Client: The target is a nuclear transport factor 2 family protein from Pseudomonadota.

Target sequence: MSNTTTAVDLLRRSLDRFLAKDMKGWTDLCAEDIVAEFPFAPPGSPTRIEGRPALYDYLRNYPEAIDIRSLPTLRAYCTEDPNVAIAEWSASGLVVSNGNPYDMSYATFVTFRDGLIVNYREYWNPQVFLKAMGAAGF

Starting antibody Fv: VH: EVQLVQSGAEVKKPGASVKVSCKASGYLSWNAWIHWVRQAPGQGLEWIGGILLGFRMAVYRRKFQGRVTMTADTSTSTVYMELSSLRSEDTAVYYCARRKRGGRFGVWGQGTLVTVSS VL: DVQVTQSPSSLSASVGDRVTITCRSSQSIYNENLGYLFSWYLHKPGKAPQLLIYEASKRASGVPDRFSGSGSGTDFTLTISSLQPEDFATYYCMQAGSSTSTFGQGTKVEIK

Consultant: All structures and effects on binding here are a model's predictions, not measurements.

Client: Numbering each chain sequentially, what about lysine in place of heavy Arg56 and asparagine in place of light Ser99?

Consultant: The variant ranks worse than the start, which remains the reference. Heavy Arg56 grazes target Gly44, while light Ser99 hydrogen-bonds to the backbone of target Gly134. The variant has no reliable modelled placement, and neither edit can be singled out.

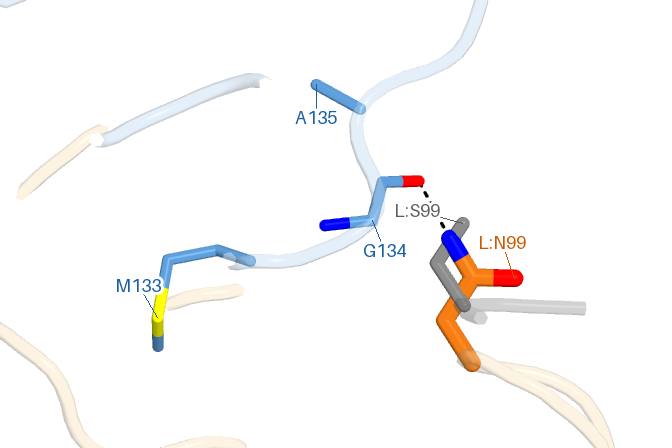
Asparagine in place of light Ser99 near target Gly134, with the old side chain gray, the new one orange and target residues blue. Each close-up shows one of several predicted models, with close polar atoms joined by dashes; a bond that most other predictions lack is treated as absent in the text.

Client: Isoleucine in place of heavy Leu52, with threonine in place of light Leu34?

Consultant: The predicted effect is negative. The leucines rest against target Met133 and Gly99, respectively. Side chains that branch nearer the backbone may fit less well, but the new contacts are uncertain.

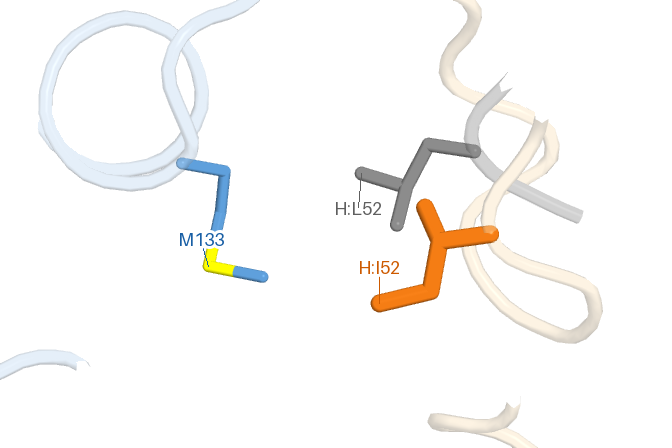
Isoleucine in place of heavy Leu52, with target Met133.

Client: Tryptophan in place of heavy Gly54, and asparagine in place of light Leu34?

Consultant: This is expected to reduce affinity. Heavy Gly54 shares a backbone hydrogen bond with target Ser45. Crowding there, or replacing the greasy leucine against target Gly99, could hurt, though no dependable structure shows which.

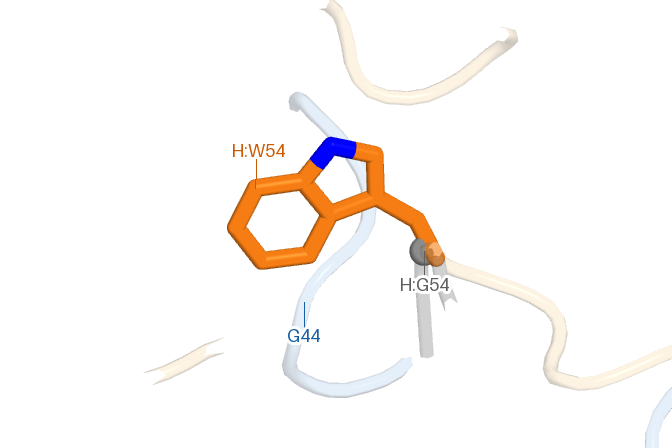
Tryptophan in place of heavy Gly54, with target Gly44.

Client: Valine in place of light Asn33?

Consultant: It ranks worse. The asparagine touches target Leu94 and hydrogen-bonds to the backbone of target Gly99. Valine's side chain cannot make that bond, a plausible cause, although this variant's placement is unclear.

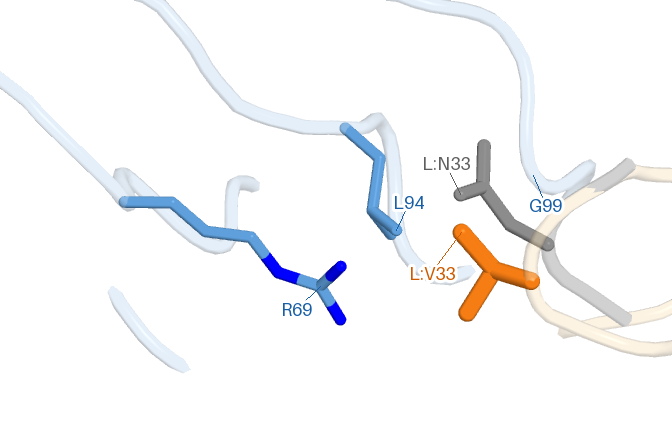
Valine in place of light Asn33, overlaid on the reference pose with target Arg69, Leu94 and Gly99.

Client: Prolines in place of light Asn31 and light Ser98?

Consultant: Affinity is expected to fall. The original residues hydrogen-bond to target Asn98, Gly99 and Asn100. Proline donates no hydrogen bonds and constrains loops, so it may disrupt this network, but the resulting complex is uncertain.

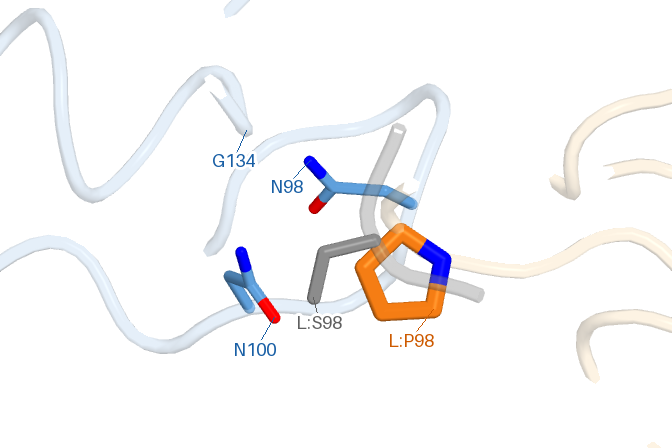
Proline in place of light Ser98, with target Asn98, Asn100 and Gly134.

Client: Phenylalanine in place of heavy Asn31?

Consultant: This ranks far better and becomes the reference. In the first heavy binding loop, asparagine contacts target Ala65, whereas phenylalanine also reaches target Tyr58 and Tyr62. Its ring probably suits that aromatic, helical surface. Nearby, heavy Trp30 trades target Phe129 for Pro46, and heavy Tyr27 gains a hydrogen bond to target Asp57, while heavy Gly54 loses its backbone pairing.

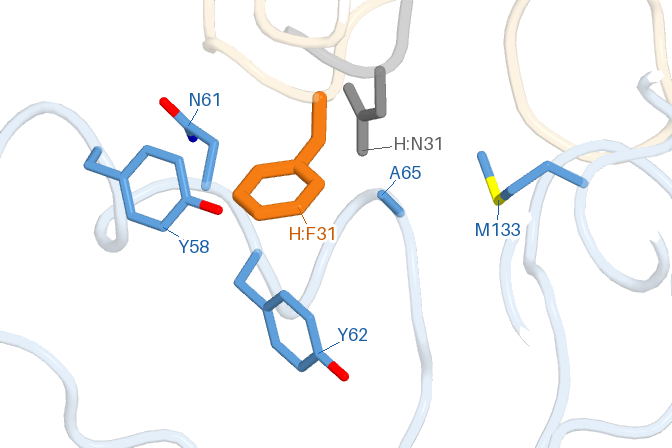
Phenylalanine in place of heavy Asn31, with target Tyr58, Tyr62 and Ala65.

Client: What does lysine in place of light Ser99 do?

Consultant: Its predicted effect is negative. Lysine still touches target Gly134 but lacks serine's hydrogen bond, and bonds to the backbone of target Ser97, Asn98 and Gly99 are lost elsewhere. A new bond from light Asn33 to target Arg69 apparently fails to compensate.

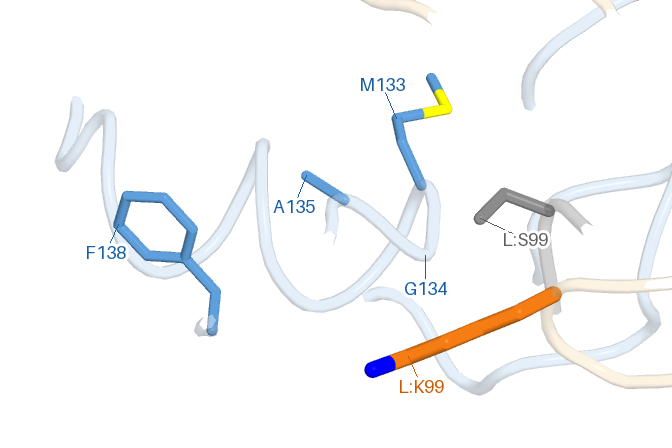
Lysine in place of light Ser99, with target Met133, Gly134, Ala135 and Phe138.

Client: Isoleucine in place of heavy Ser29, plus glycine in place of heavy Lys100?

Consultant: The pair is expected to enhance affinity, and both edits join the reference. The contacts don't explain it: heavy position 29 loosens against target Asn61, heavy position 100 only skims the target either way, and heavy Tyr27 loses its bond to target Asp57.

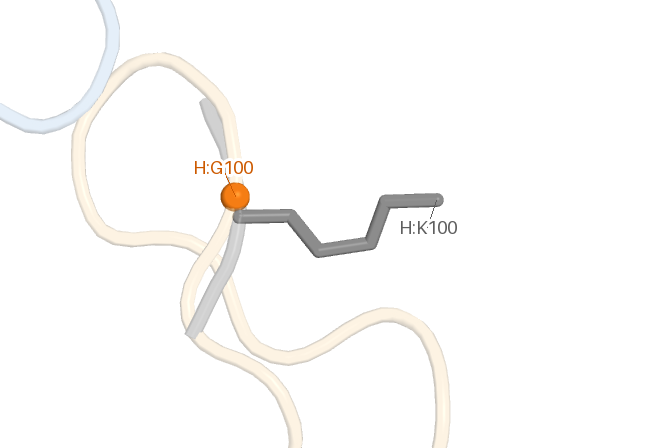
Glycine in place of heavy Lys100, with no target residue close enough to draw.

Client: Tyrosines in place of heavy Trp30 and heavy Leu53?

Consultant: The ranking is about the same, so neither is kept. Tyrosine covers target Pro46 and Tyr58 as tryptophan does, suggesting either ring serves. Heavy position 53 makes no lasting contact with either side chain.

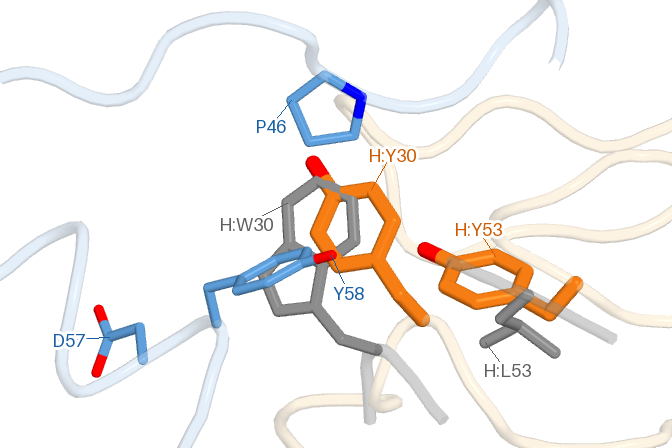
Tyrosines in place of heavy Trp30 and Leu53, with target Pro46, Asp57 and Tyr58.

Client: Methionine in place of heavy Arg101?

Consultant: That ranks worse. Both side chains lie against target Val96 from the third heavy loop, but light Asn33 loses its bond to target Gly99. The cost may be indirect, or reflect the missing charge.

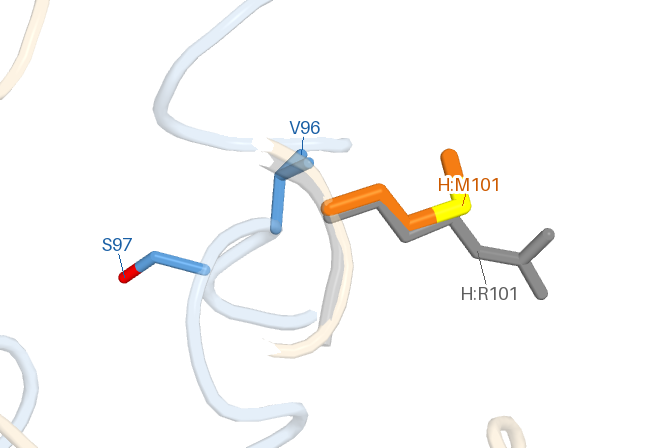
Methionine in place of heavy Arg101, with target Val96 and Ser97.

Client: Serine back in place of heavy Ile29, with tyrosine in place of heavy Trp30?

Consultant: The predicted effect is neutral, and the reference stands. Serine regains target Asn61, and tyrosine adds target Ser45 to Pro46 and Tyr58. Isoleucine thus seems dispensable, at least beside this tyrosine.

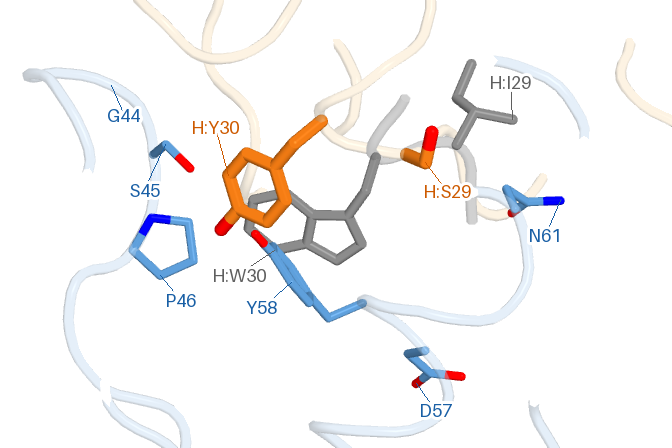
Serine and tyrosine in place of heavy Ile29 and Trp30, with target Ser45, Pro46, Tyr58 and Asn61.

Client: Threonine in place of heavy Met57?

Consultant: Little change in affinity is expected, so methionine stays. The shorter threonine keeps target Ala135 but gives up Leu130 and Met133. Heavy Val59 picks up target Ala135 and Ala136, perhaps offsetting the loss.

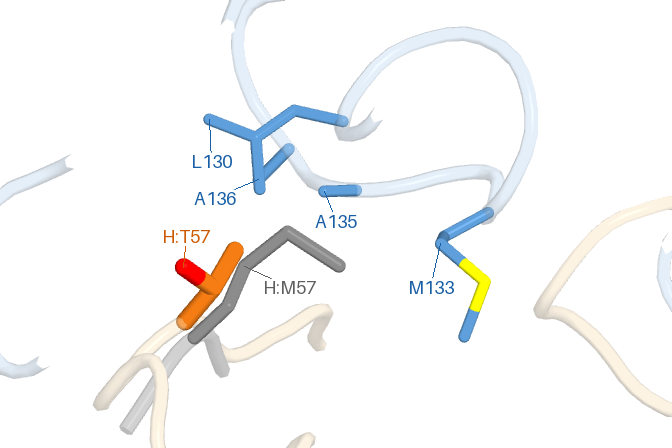
Threonine in place of heavy Met57, with target Leu130, Met133, Ala135 and Ala136.

Client: And tyrosine in place of heavy Leu53 by itself?

Consultant: It ranks about level and is not adopted. Neither residue engages the target consistently. Contacts shift elsewhere, including loss of the salt bridge between heavy Arg98 and target Glu64, without a clear net effect.

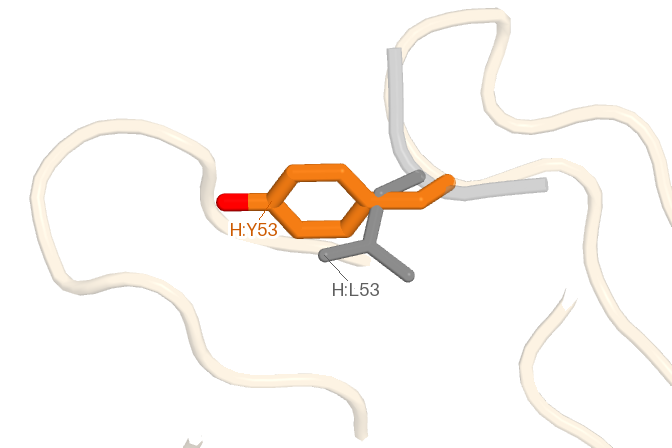
Tyrosine in place of heavy Leu53, with no target residue near enough to show.

Client: Alanine in place of heavy Leu52?

Consultant: This edit is expected to reduce affinity. Leucine reaches from the second heavy loop to target Phe129 and Met133. Alanine holds neither, probably being too short for that hydrophobic patch.

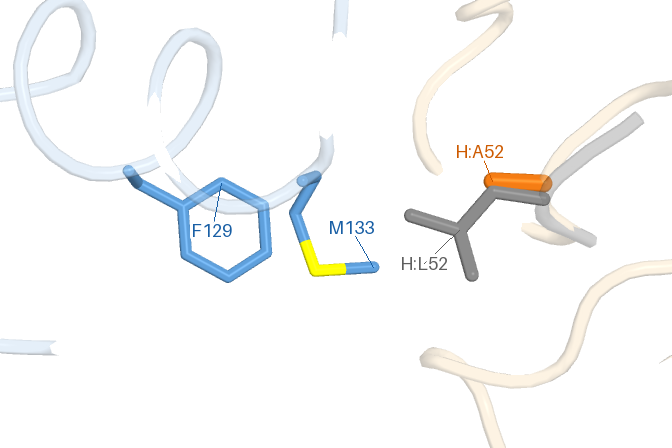
Alanine in place of heavy Leu52, with target Phe129 and Met133.

Client: Histidine in place of heavy Trp30, and tyrosine in place of heavy Gly102?

Consultant: Together they rank worse. Histidine retains target Tyr58 but loses Pro46, while heavy position 102 keeps its backbone bond to target Val96 but not Ser97. The smaller, more polar ring or the added bulk in the third loop could be responsible.

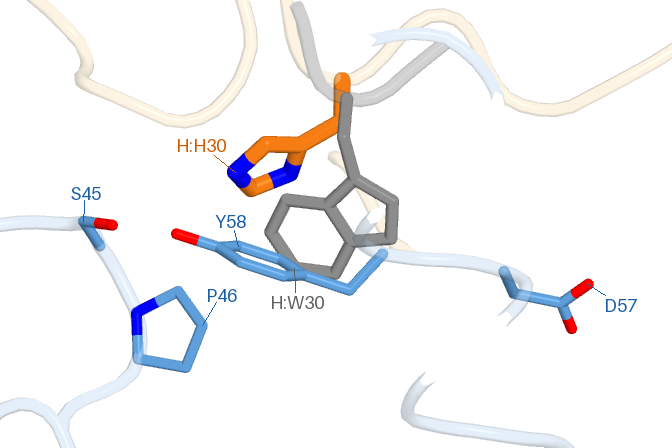
Histidine in place of heavy Trp30, with target Pro46 and Tyr58.

Client: Tyrosine in place of heavy Gly54, with methionine in place of heavy Arg101?

Consultant: The predicted effect is strongly negative. Methionine keeps the contact with target Val96, and tyrosine's backbone bonds to target Ser45, which glycine only brushes, so the contacts offer no explanation. Since methionine alone costs less, tyrosine probably adds to the penalty, perhaps through crowding or backbone strain.

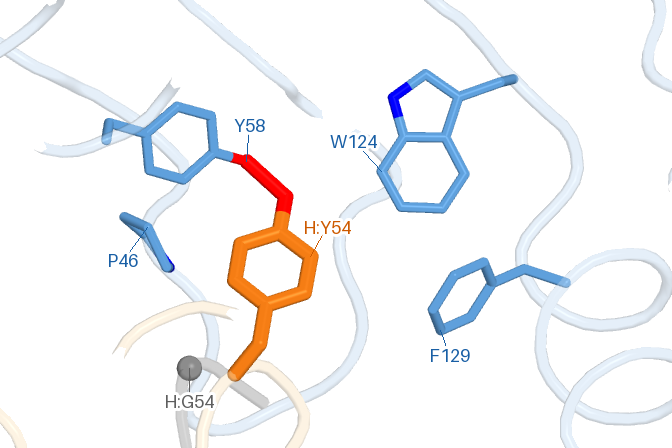
Tyrosine in place of heavy Gly54, with target Pro46, Tyr58, Trp124 and Phe129.

Client: Tyrosine in place of heavy Trp30, and alanine in place of heavy Gly102?

Consultant: The predicted effect is positive, making this the reference. Tyrosine keeps target Pro46 and Tyr58 and adds a backbone bond to target Asn61. Alanine retains the bond to target Val96 but drops Ser97. Heavy Ile29, heavy Phe31 and light Leu34 gain contact with target Asp57, Asn61 and Asn98, respectively. Earlier variants with heavy Tyr30 are neutral, hinting at alanine or the combination, but neither edit is isolated.

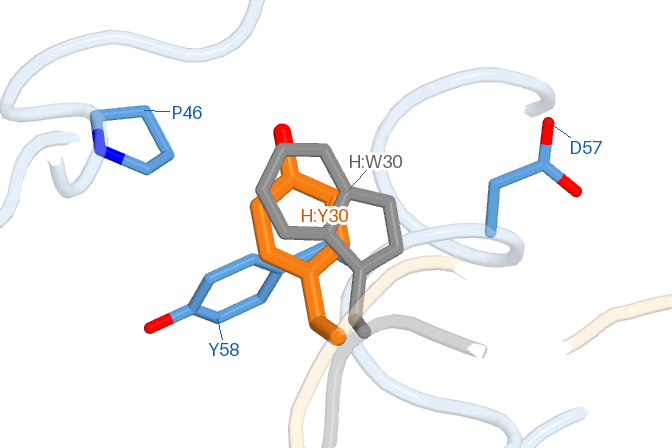
Tyrosine in place of heavy Trp30, with target Pro46, Asp57 and Tyr58.

Client: Which design ranks best overall?

Consultant: That one, far above the start. It carries heavy Ile29, Tyr30, Phe31, Gly100 and Ala102, with the light chain unchanged.

Its sequence: VH: EVQLVQSGAEVKKPGASVKVSCKASGYLIYFAWIHWVRQAPGQGLEWIGGILLGFRMAVYRRKFQGRVTMTADTSTSTVYMELSSLRSEDTAVYYCARRGRAGRFGVWGQGTLVTVSS VL: DVQVTQSPSSLSASVGDRVTITCRSSQSIYNENLGYLFSWYLHKPGKAPQLLIYEASKRASGVPDRFSGSGSGTDFTLTISSLQPEDFATYYCMQAGSSTSTFGQGTKVEIK

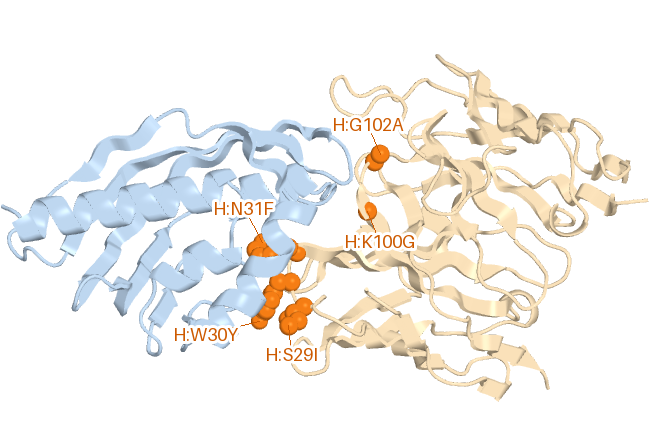
The final complex, with the target pale blue, the binder pale orange and side chains that differ from the start as orange spheres.

Client: So what does this target want from a binder?

Consultant: The predictions most clearly favor phenylalanine at heavy 31, against target Tyr58, Tyr62 and Phe129, and leucine at heavy 52, against target Phe129 and Met133. They support tyrosine or tryptophan at heavy 30 over target Pro46, and arginine at heavy 101 beside target Val96. On the light chain they favor small polar residues, Asn31, Asn33, Ser98 and Ser99, facing target Asn98, Gly99 and Gly134, with the most direct evidence for light 33 and 99.

Heavy 53 and 57 tolerate the replacements tried. The predictions argue against trimming heavy Leu52 to alanine or removing those light-chain hydrogen-bonding groups. On evidence from paired edits only, they also discourage bulky rings at heavy 54 and 102, favoring glycine at the former and glycine or alanine at the latter.